# Reshaping a minibinder for a HicB-like antitoxin

The target is the HicB-like antitoxin of toxin-antitoxin system domain-containing protein from Eubacteriales.

Target sequence: MKFFYPVIVTKKEEGYYAEFPDLEMCTAKGETLDDVLENAREVAYTWIDTELQEDDPQLPASSDKADLQAEAGPDQDVREILITYRMMDGWEE

Starting minibinder sequence: SSLKDELKEILNEYRRKVIRAIRKLILYIYIATVDFLEAVGGKKASKKNKEEYKAALEKAFKKFVEDVIRATDEYFNKLKAALN

Predicted complex (target, then binder):
């Protein structure tokens, strides 16, 4: 399954901070932009995996990138993150 | 249809909601901890590192308490309705 969620990346003195507006408390940090984007993808994968453990998973709707970018501050950039989730055992094509 | 079946379902719903709250708490603690370790970068944790970690943990525990309170209130309300 493939999921798309926007992440808001903030450049700070000590590195980069990423926050998913649609995934509650889903954040990442990194020294470089590439690092924080990779870390954000990994934590979002873990977030989605945790939700999919529920009997009735409730995956949030994704916000619009353009809407978020319009509200972004001068040190912020909005990136779309693709999360490819692989389910195991008992899956049907 | 029977009161027994109704009470079992109400209790099972409460169990599911509390288990969900615990799973979310563990996830949020994991994320806060990974963010803290990344910020420290293998060095001694600064005062800022520790305060941000504490704040993230406090937010996670506050959310957990709110979720459990909400689930508990819903349980009692449904229980009261079923017994009347």
């Amino acid at each position: 399954m493939k999921f798309f969620y926007p992440v808001i990346v903030t450049k700070k003195e000590e590195g980069y901070y990423a926050e998913f507006p649609d995934l509650e408390m889903c954040t990442a940090k990194g020294e470089t932009l590439d690092d924080v984007l990779e870390n954000a993808r990994e934590v979002a994968y873990t977030w989605i995996d945790t939700e999919l453990q529920e009997d009735d998973p409730q995956l949030p709707a994704s916000s619009d990138k353009a809407d978020l970018q319009a509200e972004a501050g001068p040190d912020q950039d909005v990136r779309e993150i693709l999360i490819t989730y692989r389910m195991m055992d008992g899956w049907e094509e | 249809s029977s009161l027994k079946d109704e009470l079992k379902e109400i209790l099972n719903e409460y169990r599911r909601k509390v288990i969900r709250a615990i799973r979310k708490l563990i996830l949020y603690i994991y994320i806060a901890t990974v963010d803290f370790l990344e910020a420290v970068g293998g060095k001694k944790a600064s005062k800022k590192n520790k305060e941000e970690y504490k704040a993230a943990l406090e937010k996670a525990f506050k959310k957990f308490v709110e979720d459990v309170i909400r689930a508990t209130d819903e349980y009692f309300n449904k229980l009261k309705a079923a017994l009347n």

Every complex described here is a computed model, and every binding outcome is a prediction rather than a measurement.

## Round 1

The binder mutation p.Leu27Ile is predicted to impair binding, so the starting design remains the reference, the best design so far. Leu27, in the binder's first helix, rests against Thr46, Trp47 and Thr50 on a target helix. Isoleucine loses Thr50, and new contacts made by binder Arg20 and Ile31 do not compensate. Both side chains are hydrophobic, but isoleucine branches closer to the backbone, which may fit this patch less well.

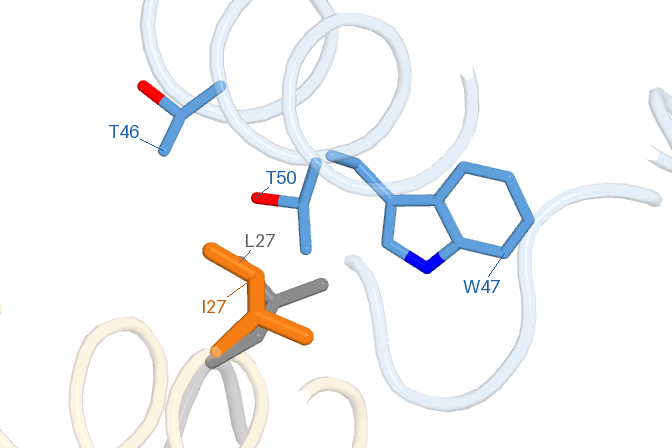
Binder p.Leu27Ile, with the old side chain in gray, the new one in orange and target Thr46, Trp47 and Thr50 in blue. Only one of the repeated predictions is pictured each time, with dashes for its possible hydrogen bonds; the description keeps to bonds found in a majority of the models.

## Round 2

With p.Arg23Thr + p.Lys59Tyr, predicted affinity decreases sharply, and both mutations are dropped. In the reference, binder Arg23 forms a salt bridge with target Glu54, while Lys59, on the binder's second helix, lies against target Met25. The variant cannot be placed reliably on the target. Losing the salt bridge is a plausible cause, but the bulky tyrosine could also contribute.

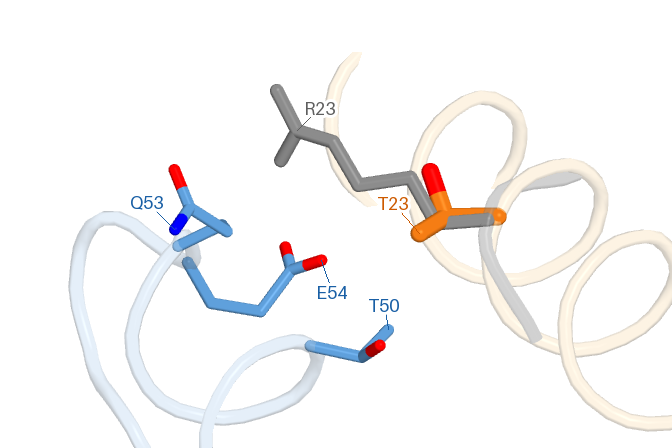
Binder p.Arg23Thr, laid onto the earlier design's pose, near target Thr50, Gln53 and Glu54.

## Round 3

The modelled interface deteriorates with p.Glu52Lys, and the reference stands. Glu52, on the binder's second helix, sits close to the like-charged target Glu14 but also forms a salt bridge with target Lys29. Reversing its charge removes that bridge and puts two lysines side by side. The attraction to Lys29 apparently matters more than the repulsion from Glu14.

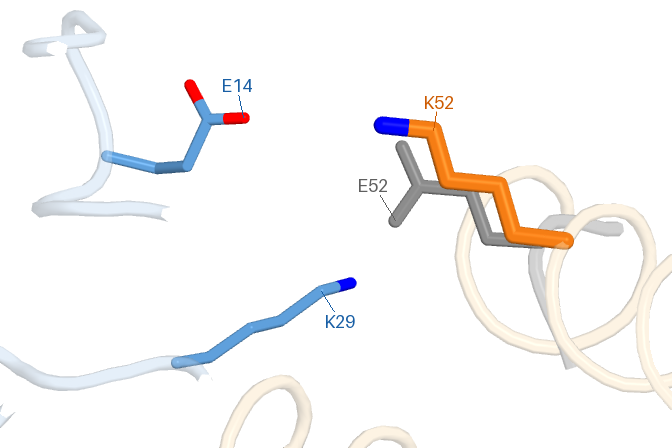
Binder p.Glu52Lys with target Glu14 and Lys29.

## Round 4

Predicted affinity increases with p.Lys63Leu, and this variant becomes the reference. Lys63, on the binder's second helix, touches target Glu24 and Met25 and forms a salt bridge with the glutamate. Leucine still touches both, while binder Lys24 takes over the bridge. The likely benefit is a more hydrophobic neighbor for the methionine, with the glutamate still paired.

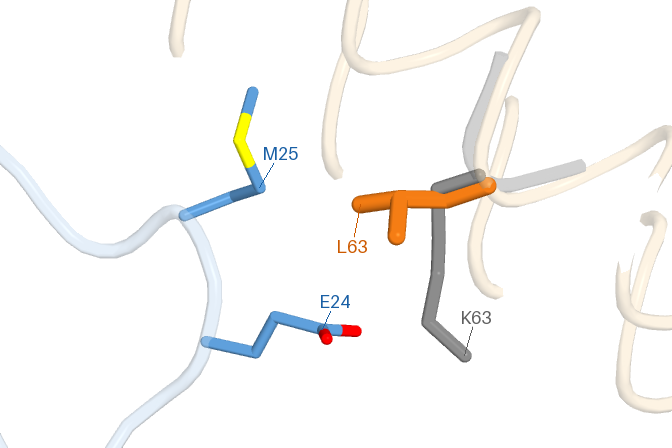
Binder p.Lys63Leu beside target Glu24 and Met25.

## Round 5

The pair p.Leu27Ser + p.Tyr28Ile is predicted to impair binding severely and is set aside. In the reference, binder Leu27 covers target Thr46, Trp47 and Thr50, and binder Tyr28 lies over target Glu24 and Met25, hydrogen bonding to the glutamate. The variant has no dependable binding position. Serine offers little hydrophobic surface and isoleucine has no hydroxyl, so either change could be responsible.

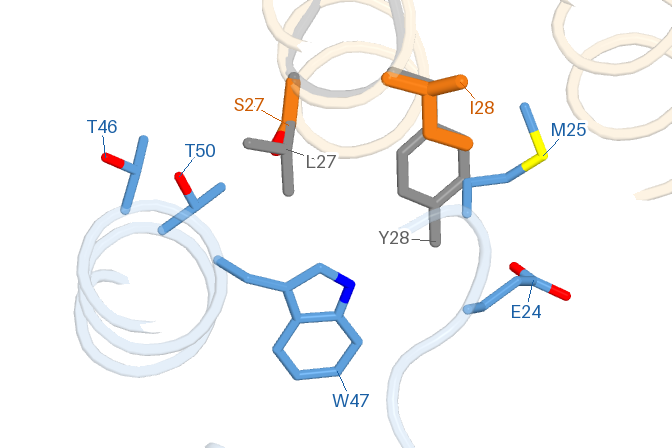
Binder p.Leu27Ser + p.Tyr28Ile, laid onto the earlier design's pose, with target Glu24, Met25, Thr46, Trp47 and Thr50.

## Round 6

Predicted affinity holds about steady with p.Ile22Leu, which is not kept. Neither side chain at this position in the binder's first helix makes lasting contact with the target, which probably explains why the swap matters so little.

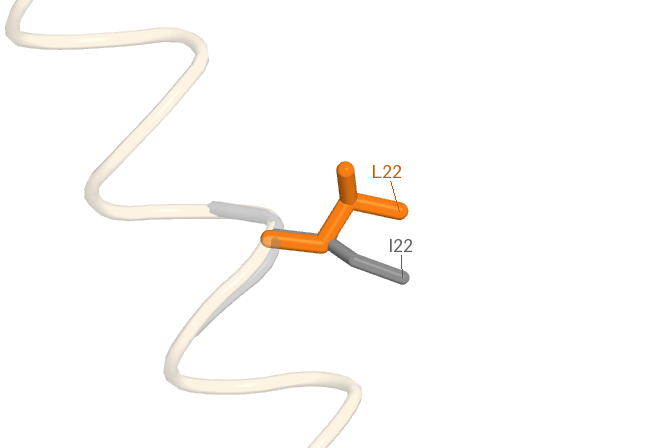
Binder p.Ile22Leu, with no target residue close enough to be drawn.

## Round 7

Combining p.Tyr30Arg + p.Lys59Arg leaves predicted binding essentially unchanged, and the reference stays. Binder Tyr30 leans on target Thr46, which arginine only grazes. At binder position 59, arginine meets target Met25 as lysine does. The aromatic ring at position 30 therefore seems dispensable, at least in this combination.

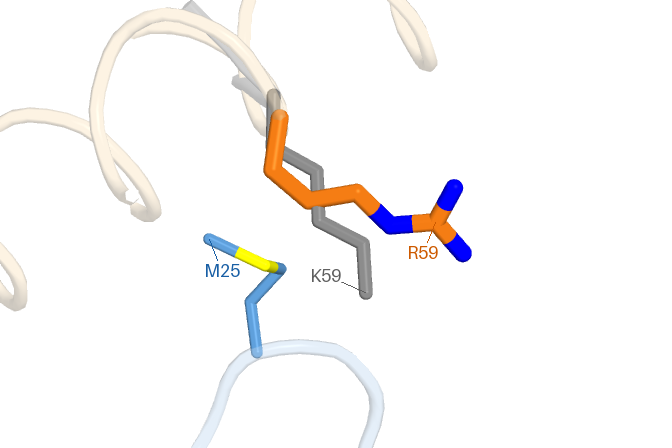
Binder p.Lys59Arg next to target Met25.

## Round 8

With p.Arg20Lys + p.Tyr30Thr, the modelled interface deteriorates greatly, so neither mutation is retained. In this reference, binder Arg20 forms salt bridges with target Glu51 and Glu54. Lysine still touches Glu54 but bridges only to Glu51. At binder position 30, threonine loses contact with target Thr46. Shorter reach at both sites may explain the result, as may threonine's poor fit in helices, but the effects cannot be separated.

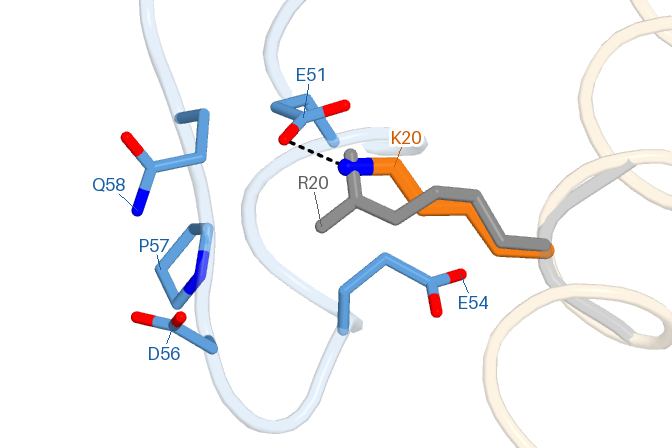
Binder p.Arg20Lys near target Glu51, Glu54 and Asp56.

## Round 9

The mutation p.Asp35Asn makes little difference to predicted affinity and is not adopted. Binder Asp35 hydrogen bonds to Thr27 and lies along Ala28 and Lys29, all on a target strand. Asparagine preserves these interactions and adds a hydrogen bond to the Thr27 backbone, while binder Ile31 loses touch with target Val43. A small polar group may matter more here than a negative charge.

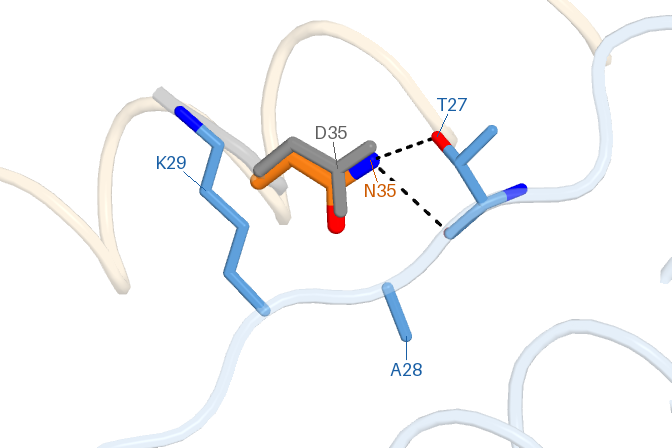
Binder p.Asp35Asn against target Thr27, Ala28 and Lys29.

## Round 10

The modelled interface improves with p.Val34Lys + p.Glu38Val, and both mutations enter the reference. Val34, in the binder's first helix, has no stable target partner, whereas lysine reaches target Asn39 and Val43 and forms a salt bridge with Glu42. One turn along, binder Val38 keeps the glutamate's contact with target Lys29 but gives up Gly30.

Nearby, binder Ile31 now touches target Thr27, and binder Asp35 gains a hydrogen bond to the backbone of target Lys29. The new salt bridge is an appealing explanation, though neither mutation is tested alone.

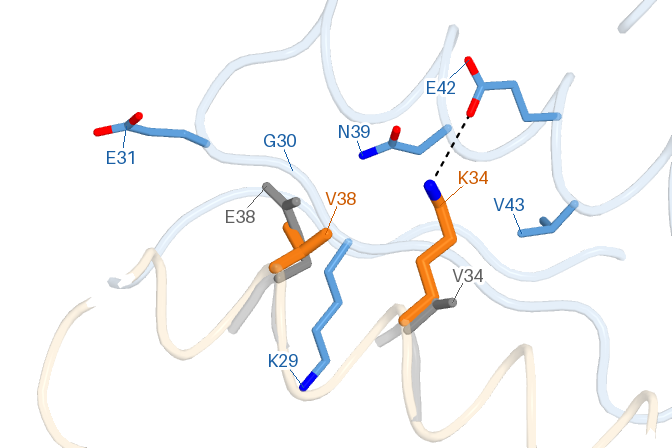
Binder p.Val34Lys + p.Glu38Val with target Lys29, Gly30, Asn39, Glu42 and Val43.

## Round 11

Predicted affinity decreases steeply with p.Ile31Trp + p.Lys48Asn, and the pair is discarded. In the reference, binder Ile31 nestles between target Thr27 and Val43, and binder Lys48 forms a salt bridge with target Glu14. No trustworthy arrangement emerges for the variant. Tryptophan may be too large for the space between strand and helix, and neutral asparagine cannot form the bridge.

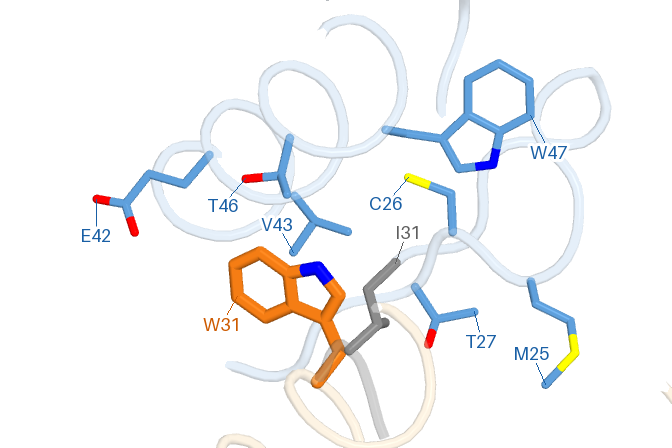
Binder p.Ile31Trp among target Met25, Cys26, Thr27, Val43 and Trp47.

## Round 12

Together, p.Arg20Lys + p.Lys34Asn are predicted to impair binding, leaving the reference in place. Binder Lys20 reproduces the arginine's salt bridge with target Glu51 and its contact with Glu54. Binder Asn34, however, loses target Asn39, Glu42 and Val43. The contacts point to the loss of a long, positive side chain at position 34, although a cost at position 20 cannot be excluded.

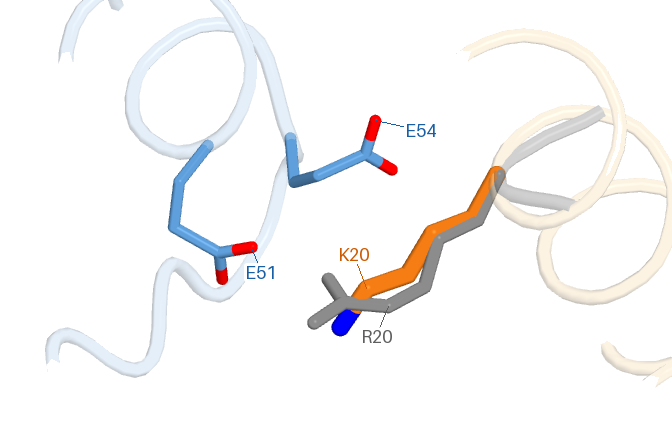
Binder p.Arg20Lys beside target Glu51 and Glu54.

## Round 13

The modelled interface deteriorates under p.Arg20Asn + p.Lys59Gln, and neither is carried forward. Binder Asn20 hydrogen bonds to target Glu54 but lacks the salt bridge with Glu51, while binder Gln59 still meets target Met25. Binder Arg16 settles against target Asp55, but binder Arg23 and Lys24 lose their bridges to target Glu24 or, for Arg23, Glu54. The result may reflect the loosening of a whole network of charge pairs.

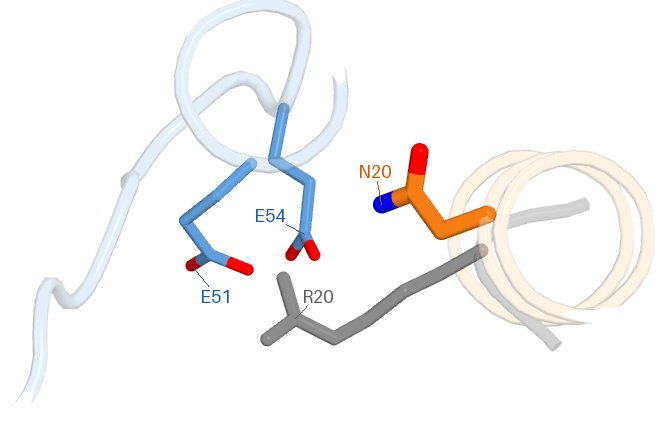
Binder p.Arg20Asn with target Glu51 and Glu54.

## Round 14

For p.Arg20Tyr + p.Leu27Ile, predicted affinity decreases by a wide margin, and the reference is unchanged. The mutations replace the binder arginine that pairs with target Glu51 and the leucine that covers target Thr46, Trp47 and Thr50. The variant's placement is too uncertain to read contacts from. Isoleucine is unfavorable by itself in round 1, so it probably accounts for at least part of the loss.

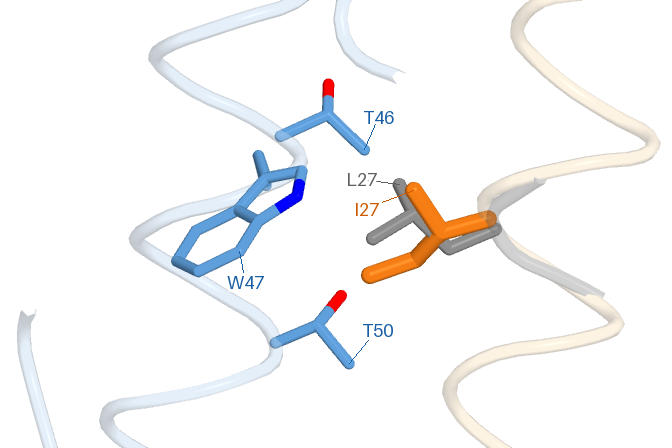
Binder p.Leu27Ile near target Thr46, Trp47 and Thr50.

## Round 15

Predicted binding stays about level with p.Arg16Tyr + p.Arg20Tyr, so the reference holds. Either residue at binder position 16 only brushes target Asp55. Binder Tyr20 exchanges the salt bridge with target Glu51 for a hydrogen bond and lies against both Glu51 and Glu54, while binder Lys24 loses its bridge to target Glu24. A long hydrogen bond donor can apparently stand in for Arg20, which casts further suspicion on the isoleucine in round 14.

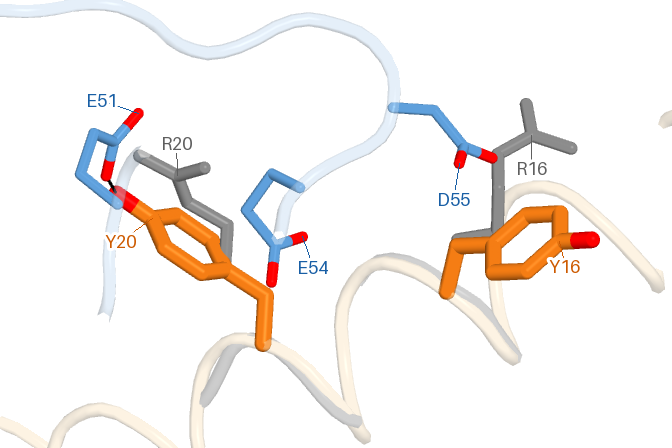
Binder p.Arg16Tyr + p.Arg20Tyr with target Glu51, Glu54 and Asp55.

## Round 16

With p.Lys34Val + p.Asp35Ile, the modelled interface deteriorates severely, and both are rejected. Binder Val34 loses the lysine's contacts with target Asn39, Glu42 and Val43. Binder Ile35 still lies along the target strand, but without the hydrogen bonds to Thr27 and Lys29. Elsewhere, binder Ile31 loses target Thr27 and binder Arg23 gains target Gln53. Hydrophobic contact seems a poor substitute for these polar links.

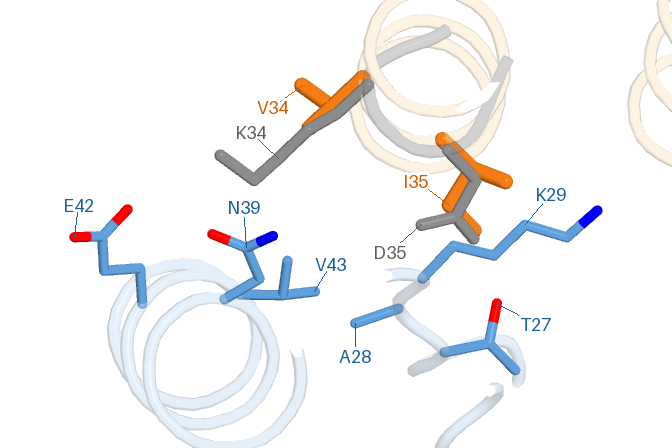
Binder p.Lys34Val + p.Asp35Ile with target Thr27, Ala28, Lys29, Asn39, Glu42 and Val43.

## Round 17

The pair p.Lys24Arg + p.Val38Thr has no clear effect on predicted affinity and is not taken up. Binder Arg24 keeps the salt bridge with target Glu24 and adds one with Glu51, while binder Thr38 touches target Lys29 as valine does. An extra salt bridge in a model does not necessarily bring a net gain.

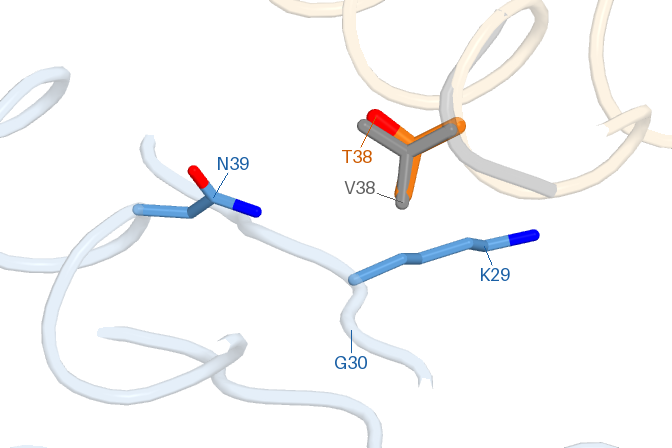
Binder p.Val38Thr near target Lys29, Gly30 and Asn39.

## Round 18

The combination p.Arg15Ile + p.Asp73Lys is predicted to improve binding and becomes the reference. Position 15 is in the binder's first helix and position 73 in its second, and neither contacts the target consistently, before or after. The contacts therefore do not explain the gain. An effect on the binder's own fold is possible, since lysine generally suits a helix better than aspartate does.

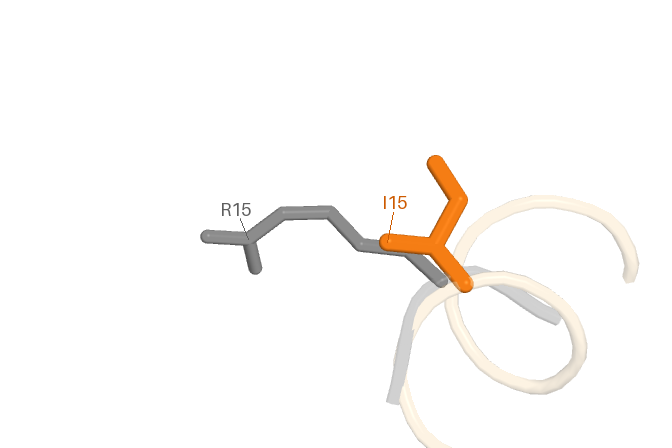
Binder p.Arg15Ile, with no target residue near enough to be shown.

## Round 19

Predicted affinity decreases with p.Tyr30Gln + p.Asp35Met, and the reference is retained. Binder Gln30 only skims target Thr46. Binder Met35 spreads across target Tyr17, Thr27, Ala28 and Lys29 but lacks the aspartate's hydrogen bonds. Binder Ile31 also loses target Cys26 and Thr27, and binder Lys34 loses target Asn39. As in round 16, a hydrophobic residue at position 35 may unsettle its neighbors, though it is never tested alone.

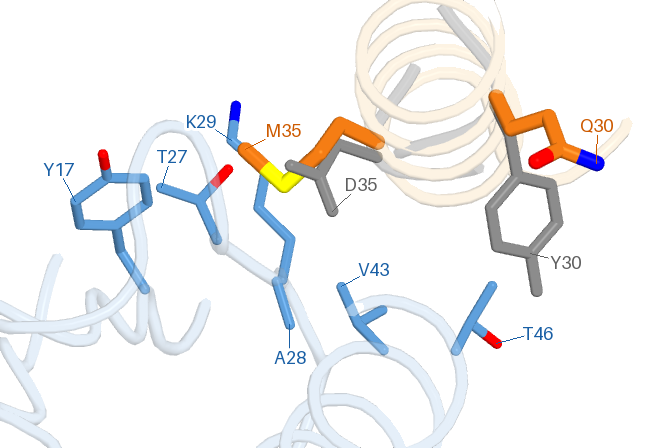
Binder p.Tyr30Gln + p.Asp35Met with target Tyr17, Thr27, Ala28, Lys29 and Thr46.

## The final design

The best design overall is the reference from round 18, carrying p.Arg15Ile + p.Val34Lys + p.Glu38Val + p.Lys63Leu + p.Asp73Lys. It is predicted to bind far better than the start, and its interface is modelled with confidence.

Final sequence: SSLKDELKEILNEYIRKVIRAIRKLILYIYIATKDFLVAVGGKKASKKNKEEYKAALEKAFKLFVEDVIRATKEYFNKLKAALN

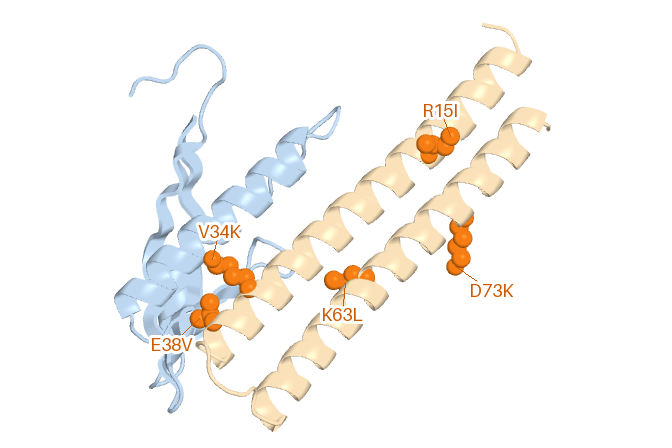
The whole final complex, with the target in pale blue, the binder in pale orange and the side chains that differ from the start as orange spheres.

## What this target wants from a binder

The predictions favor a binder helix with a closely fitted hydrophobic center: Leu27 against target Thr46, Trp47 and Thr50, Tyr28 over target Glu24 and Met25, and Ile31 among target Cys26, Thr27 and Val43. On the binder's second helix, leucine is preferred to lysine at position 63, beside target Met25.

Around that center, the models favor long, positive side chains facing the target's glutamates. Binder Arg20, Arg23, Lys24, Lys34 and Lys48 pair with target Glu51, Glu54, Glu24, Glu42 and Glu14, respectively, although tyrosine can serve at position 20 in one combination. Facing the target strand, binder position 35 suits a small hydrogen bonding residue, aspartate or asparagine, and position 52 suits glutamate beside target Lys29. Binder position 38 appears to accept valine or threonine.

The clearest changes to avoid in the binder, each predicted to impair binding by itself, are isoleucine at position 27 and lysine at 52. Paired mutations also argue, less directly, against short side chains at 20, 23, 27, 30 and 34, isoleucine at 28, a bulky ring at 31 and a hydrophobic residue at 35.